Side-chain substitutions in a minibinder against a CheW-like protein

The target was a CheW-like domain-containing protein from a Candidatus Parcubacteria bacterium.

Target sequence: MPIKVYKFILFHLADELWAMPLLPASQFIACEAITLIPGAPKNVLGLVYHGGKIISLLDTSGILSVRAKRANSRTCLVFDYQGDYYGLEVDSGNNTVKSKKIFTDRKKKNFNKYIKINKNKVYILDIETLWQQVKIYD

Starting binder sequence: SEDALIAAFQKLLEKLKEAADAGPDDFEGPISWPTLKRLMGIDEEKYSDSKIAHLRRQYEKFYFYQQERAAEKAAEQ

The two are predicted to dock like this:
């Protein structure tokens, strides 16, 4: 039987390592100018124009209820989702990795999937769960 | 209120025009209508059809502006 291999891009947030499924156009950028969206949903920070793209910037720490370092020089994990660009505000970028298995932490209700890297749990921030927290669609 | 929504939507579209005009020449196009609705928190089930049509007309003006801008950049080469 073919073995499914999952690809992730890693990032740091609140002194923890996190994983997101590797999506099209995934990359880390420095975001310096944010255009505020009047009336934006709770966890949308604004828009960033970078490299010919309009990027919707999300408040990752607010979504995950963790404390982030809100420095003047911001790191954003950009990706293409359903034809539009989004960015996750993160503390710093890390490597991409492959994993053969995704685990479930049955003690958690949200963001309860993880992979293992060197025997450590690395929780997955999947895009579908993110949408439920941000209410961008509804 | 619905009037506040229209004003906020128009203000956002003006900011997007400014951002696109300041960016590099390899413009990739405007934000899709579905995404813009989500970013503004617009739920078509909560607003009247006439209000949604008004917002869509404003978006269409922005969309055509972006198309004209791209054509102008191509002609300047």
């Amino acid at each position: 039987m073919p073995i499914k291999v999952y690809k992730f891009i890693l990032f740091h947030l609140a002194d923890e390592l996190w994983a997101m499924p590797l999506l099209p156009a995934s990359q880390f950028i420095a975001c310096e100018a944010i255009t505020l969206i009047p009336g934006a949903p709770k966890n949308v920070l604004g828009l960033v124009y970078h490299g010919g793209k309009i990027i919707s910037l999300l408040d990752t720490s607010g979504i995950l209820s963790v404390r982030a370092k809100r420095a003047n020089s911001r790191t954003c994990l950009v990706f293409d989702y359903q034809g539009d660009y989004y960015g996750l505000e993160v503390d710093s970028g890390n490597n991409t990795v492959k994993s053969k298995k995704i685990f479930t932490d049955r003690k958690k209700k949200n963001f309860n999937k993880y992979i293992k890297i060197n025997k450590n749990k690395v929780y997955i921030l999947d895009i579908e769960t993110l949408w439920q927290q941000v209410k961008i669609y509804d | 209120s619905e009037d506040a929504l229209i004003a906020a939507f128009q203000k956002l579209l003006e900011k997007l025009k400014e951002a696109a005009d300041a960016g590099p020449d390899d413009f990739e196009g405007p934000i899709s209508w579905p995404t813009l609705k989500r970013l503004m928190g617009i739920d078509e089930e909560k607003y009247s059809d006439s209000k949604i049509a008004h917002l869509r007309r404003q978006y269409e003006k922005f969309y055509f502006y972006q198309q004209e801008r791209a054509a102008e950049k191509a002609a300047e080469q």

All structures and binding effects described here were predicted by computation, and none was measured.

Step 1. With Ile31→Thr + Thr35→Glu, the binder was predicted to bind much more weakly, and no reliable complex emerged. Binder Ile31 had grazed target Leu47, Ile54 and Asp84, while binder Thr35 had hydrogen-bonded to that aspartate. A glutamate there may have brought like charges together, although the lost hydrophobic bulk at position 31 could also have mattered.

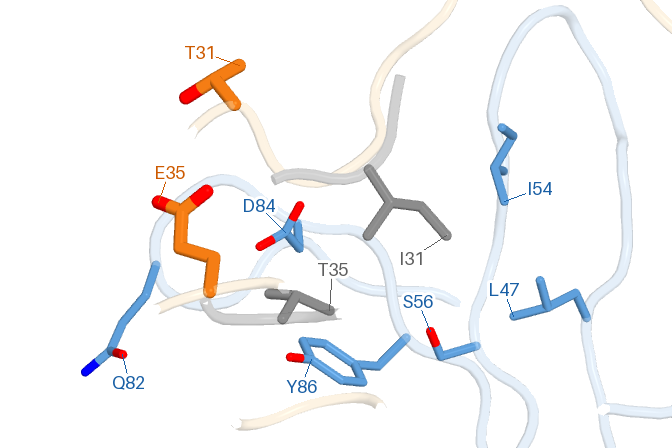
Ile31→Thr + Thr35→Glu overlaid on the earlier pose near target Leu47, Ile54 and Asp84, with old side chains gray, new ones orange and target residues blue. Each close-up shows one of several predicted models, with close polar atoms joined by dashes; the text follows the consensus of the predictions, so the two can differ.

Step 2. Leu16→Ile lowered predicted affinity sharply. The leucine, in the binder's first helix, had rested against target Leu47 and Ile54, whereas the variant could not be placed with confidence. Since the two residues are isomers, shape probably mattered: isoleucine branches nearer the backbone and suits a helix less well.

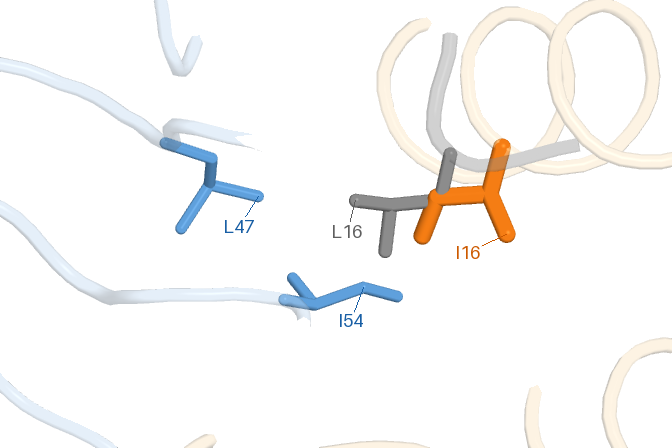
Leu16→Ile overlaid on the earlier pose, with target Leu47 and Ile54.

Step 3. Phe27→Asp + Ile31→Val was predicted to bind worse, with an uncertain pose. Both positions lie in the loop after the binder's first helix, where Phe27 had leaned on target Tyr49. Replacing its ring with a charge while shortening residue 31 plausibly removed hydrophobic cover from the target's strands.

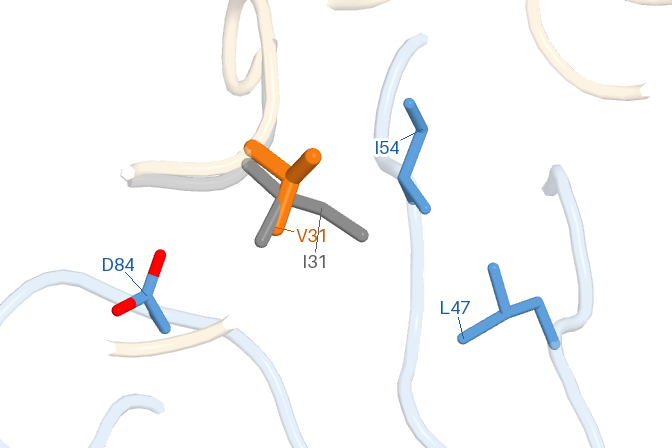
Ile31→Val overlaid on the earlier pose, with target Leu47, Ile54 and Asp84.

Step 4. His54→Tyr left predicted affinity essentially unchanged and was not kept. Neither side chain, in the binder's third helix, made lasting contact with the target.

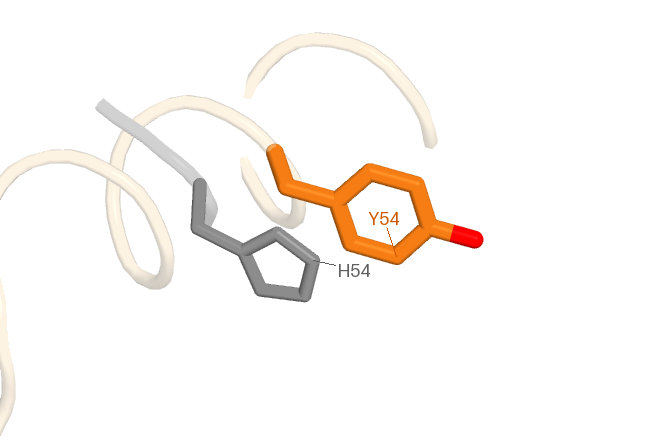
His54→Tyr, with no target residue near enough to be drawn.

Step 5. After Lys11→Ala + Ser32→Asn, predicted affinity fell and the binding mode became uncertain. Binder Lys11 had lacked a consistent partner, but loop residue Ser32 had hydrogen-bonded to target Asp84, partly through its backbone. The larger asparagine may have disturbed that geometry, though the substitutions were not tested separately.

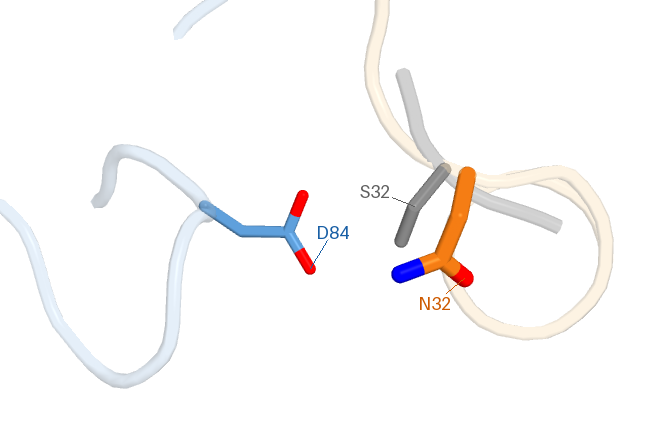
Ser32→Asn beside target Asp84.

Step 6. The Met40→His variant was predicted to bind far more weakly. The methionine, in the binder's second helix, had lain against target Ile37; with histidine, no dependable complex was obtained. A rigid, polar ring was probably a poor replacement for a flexible, nonpolar chain.

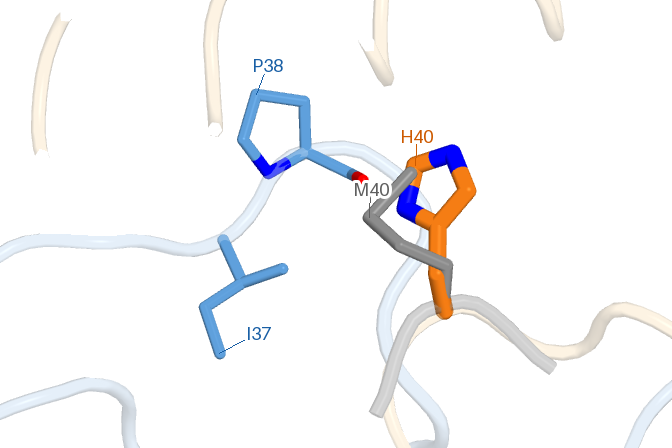
Met40→His with target Ile37 and Pro38.

Step 7. Predicted affinity dropped steeply with Ala19→Ile + Leu39→Glu, and the pose was unresolved. Binder Ala19 had sat against target Tyr49, and binder Leu39 among target Ile37, Val44 and Ser56. Burying a carboxylate in that largely nonpolar site would be costly, and isoleucine might also have crowded the tyrosine.

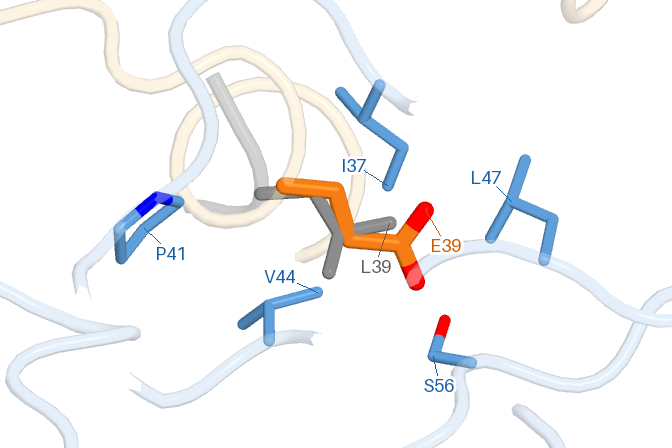
Leu39→Glu overlaid on the earlier pose, with target Ile37, Val44 and Ser56.

Step 8. Ala8→Asn + Gly29→Arg was predicted to bind much more tightly and became the best design so far. Binder position 8 touched target Pro38 before and after. In the binder's loop, where glycine had made no persistent contact, arginine formed a salt bridge with target Asp80 and both lay against and hydrogen-bonded to target Tyr85 and the Gly83 backbone. Binder Arg38 also gained a hydrogen bond to the target's Gln132 backbone. The contacts pointed to Arg29, although it was not introduced alone.

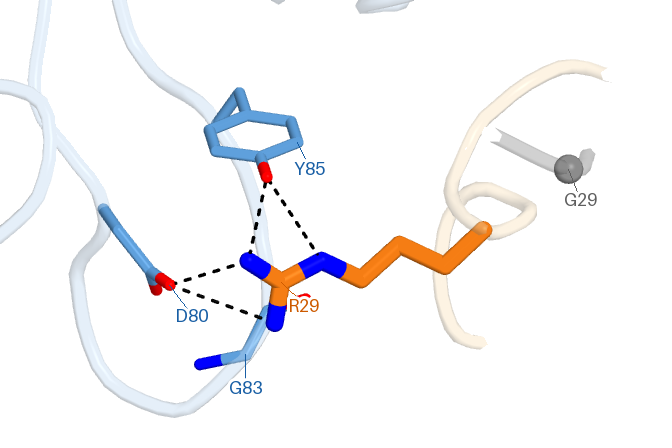
Gly29→Arg with target Asp80, Gly83 and Tyr85.

Step 9. Pro30→Ile + Met40→Phe was predicted to bind much worse than the best design so far. Either residue at binder position 30 only brushed target Asp84. Phenylalanine pressed against target Ile37, which methionine had by then touched only lightly, but binder Arg38 lost its bond to target Gln132. These changes hardly explained so large a decline; removing proline may have loosened the loop, or a ring may again have fitted poorly at position 40.

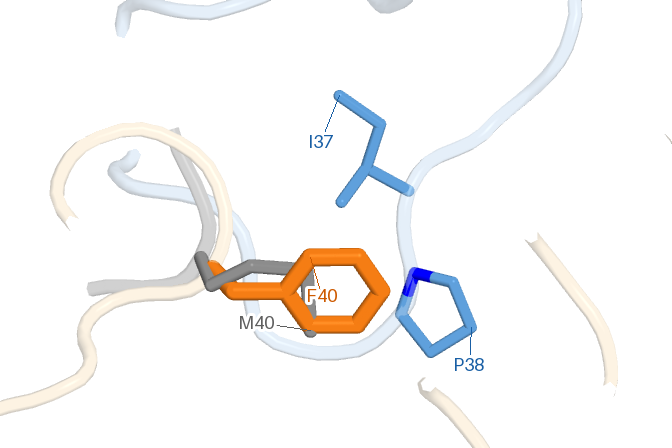
Met40→Phe with target Ile37 and Pro38.

Step 10. With Arg38→His + Leu39→Val in the second helix, predicted affinity fell. Histidine kept arginine's contact with target Trp131 and its hydrogen bond to the Val134 backbone, but traded backbone bonds to target Trp131 and Gln132 for one to Lys135, and no longer rested on Ile136. Valine retained target Ile37 and Val44 but missed Ser56. Shorter side chains seemed to fill this region less well, despite binder Leu12 and Met40 gaining contacts.

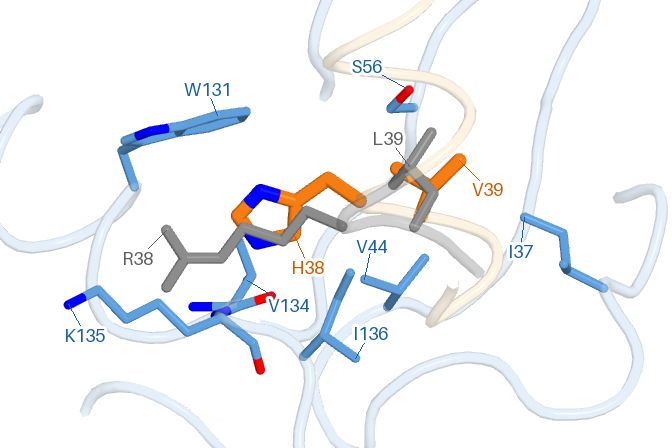
Arg38→His + Leu39→Val with target Ile37, Val44, Ser56, Trp131 and Val134.

Step 11. The binder carrying Lys15→Arg + Arg29→His was predicted to bind more weakly. Arg15 preserved the first helix's contact with target Thr35 and added a hydrogen bond to the target's Leu36 backbone. His29 still reached target Gly83 and Tyr85 and newly engaged Gly52 and Lys53, but the Asp80 salt bridge vanished, as did the hydrogen bonds from binder positions 28 and 29 to Tyr85. Histidine probably lacked the necessary length and charge.

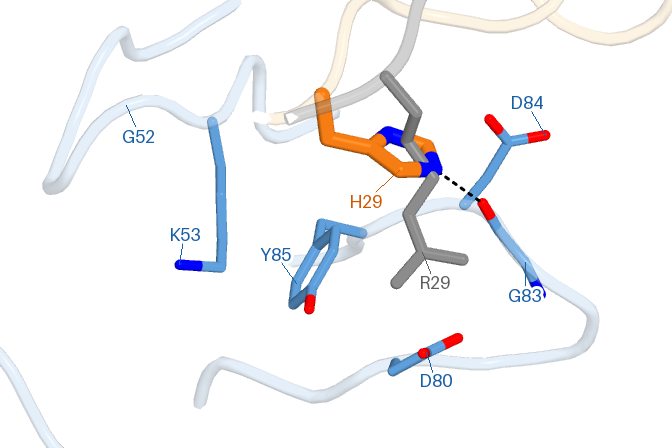
Arg29→His with target Gly52, Lys53, Asp80, Gly83 and Tyr85.

Step 12. A large fall in predicted affinity followed Asn8→Met + Arg29→Glu. Methionine maintained the contact with target Pro38, but glutamate kept none of arginine's interactions, plausibly because target Asp80 repelled it. Hydrogen bonds from binder Glu28 to target Tyr85 and from binder Thr35 to target Tyr86 also disappeared.

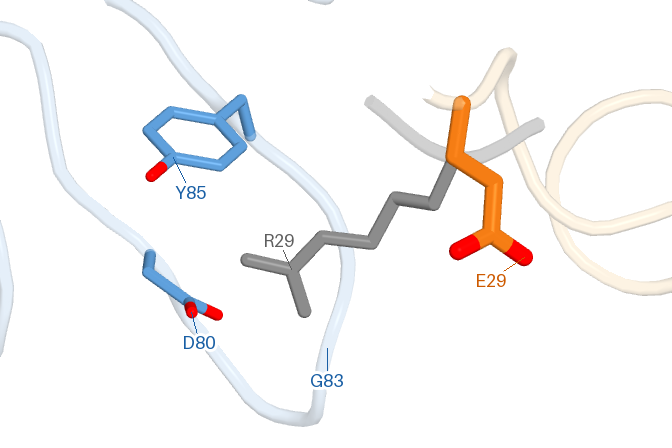
Arg29→Glu with target Asp80, Gly83 and Tyr85.

Step 13. Phe27→Gly + Ser50→Asp was predicted to bind worse. Binder position 50, in the third helix, stayed clear of the target. Phe27 had covered target Tyr49 and Ile54, whereas glycine merely skimmed Gly52, and neighboring binder Glu28 lost its salt bridge to target Lys53. A new salt bridge between binder Arg38 and target Glu128 apparently did not compensate.

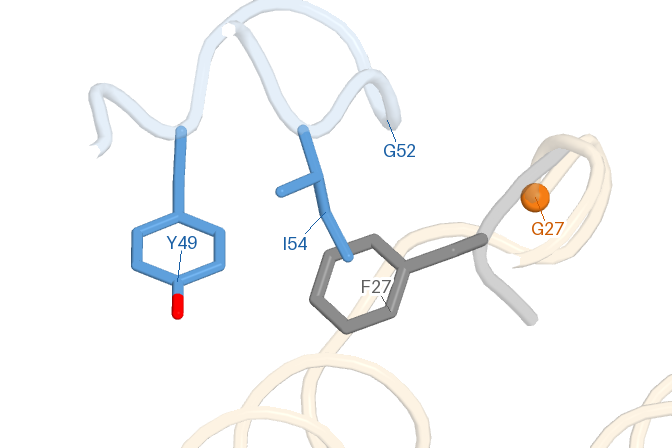
Phe27→Gly with target Tyr49, Gly52 and Ile54.

Step 14. Predicted affinity rose with Ser48→Ala, which was carried forward. Neither residue at this binder loop position engaged the target consistently, so the contacts did not explain the gain. An effect on the binder's own fold was possible.

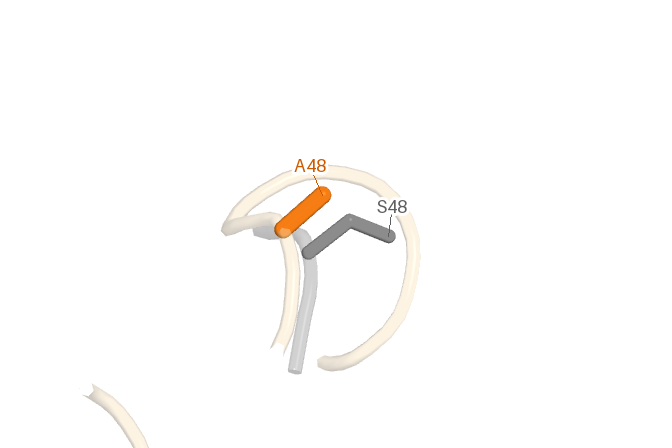
Ser48→Ala, with no target residue near enough to be drawn.

Step 15. Phe27→Tyr + Asp43→Phe was predicted to bind far worse, leaving no trustworthy pose. Binder Phe27 had been seated against target Tyr49 and Ile54, and binder loop residue Asp43 had just reached target Ile136. Either the added hydroxyl or the bulky new ring could have been responsible.

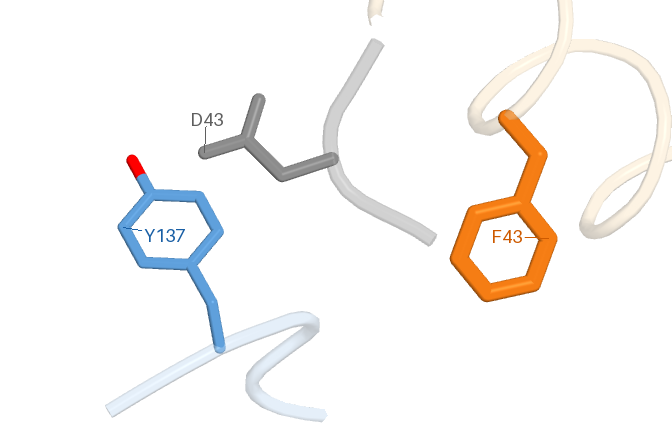
Asp43→Phe overlaid on the earlier pose, with target Tyr137.

Step 16. For Leu16→Val + Leu39→Lys, predicted affinity fell heavily and the complex could not be modelled reliably. Binder Leu16 had only light contacts with target Leu47, Tyr49 and Ile54, while binder Leu39 nestled among target Ile37, Val44, Ser56 and Trp131. The pair repeated two features of earlier variants, early branching at position 16 and a charge at 39, and either may have been harmful.

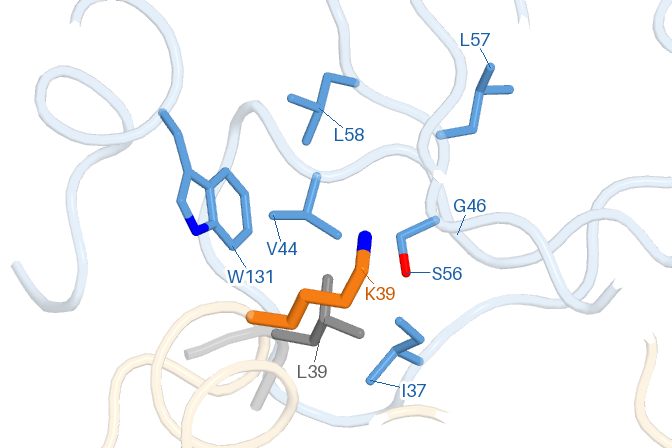
Leu39→Lys overlaid on the earlier pose, with target Ile37, Val44, Ser56 and Trp131.

Step 17. With Asn8→His + Lys15→Ile in the first helix, the binder was predicted to bind more tightly, and both were kept. Histidine extended the contact with target Pro38 to Gly39. Isoleucine gave up lysine's hydrogen bond to the target's Leu36 backbone and settled against target Thr35. Binder Leu16 and Ala19 closed on target Ile54, and binder Glu28 on Tyr85. A snugger fit along this helix may have outweighed losses at binder Ile31, Arg38 and Leu39.

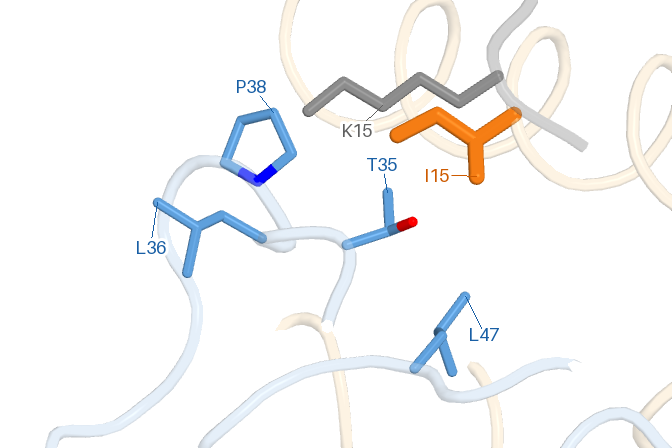
Lys15→Ile with target Thr35, Leu36, Pro38 and Leu47.

The best design overall came from step 17 and differed from the start by Ala8→His + Lys15→Ile + Gly29→Arg + Ser48→Ala. It was predicted to bind much more tightly than the starting binder, through a confidently modelled interface.

Final binder sequence: SEDALIAHFQKLLEILKEAADAGPDDFERPISWPTLKRLMGIDEEKYADSKIAHLRRQYEKFYFYQQERAAEKAAEQ

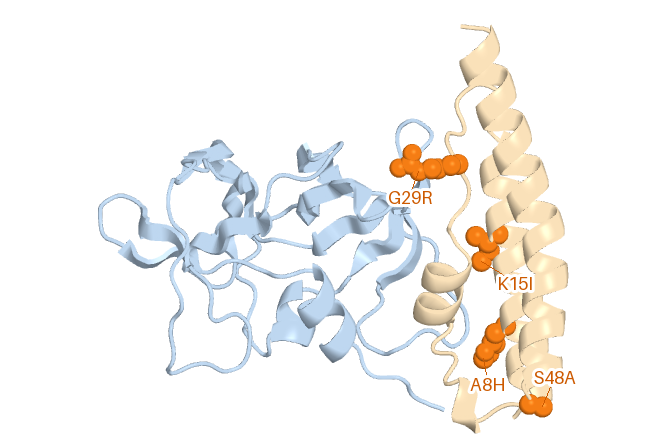
The whole final complex, with the target pale blue, the binder pale orange and the side chains that differ from the start as orange spheres.

For this target, the predictions favored nonpolar cover over Ile37, Tyr49 and Ile54, supplied by binder Leu12, Leu16, Ala19, Phe27, Ile31 and Leu39, with binder His8 and Ile15 against the target's Thr35–Gly39 loop. Beside this they favored matched polar groups: binder Arg29 reaching target Asp80, Gly83 and Tyr85, binder Glu28 pairing with target Lys53, and the small hydroxyl residues Ser32 and Thr35 of the binder bonding to target Asp84. Binder Arg38 lay against target Trp131 and formed a salt bridge with Glu128. Away from the interface, alanine was preferred to serine at binder position 48.

The clearest things to avoid in the binder, each tested alone, were isoleucine at 16 and histidine at 40. Less certainly, because the evidence came from paired substitutions, the predictions also disfavored a charge at 39, glutamate at 29 or 35 near the target's aspartates, shorter side chains at 29, 31, 38 or 39, and replacement of Phe27.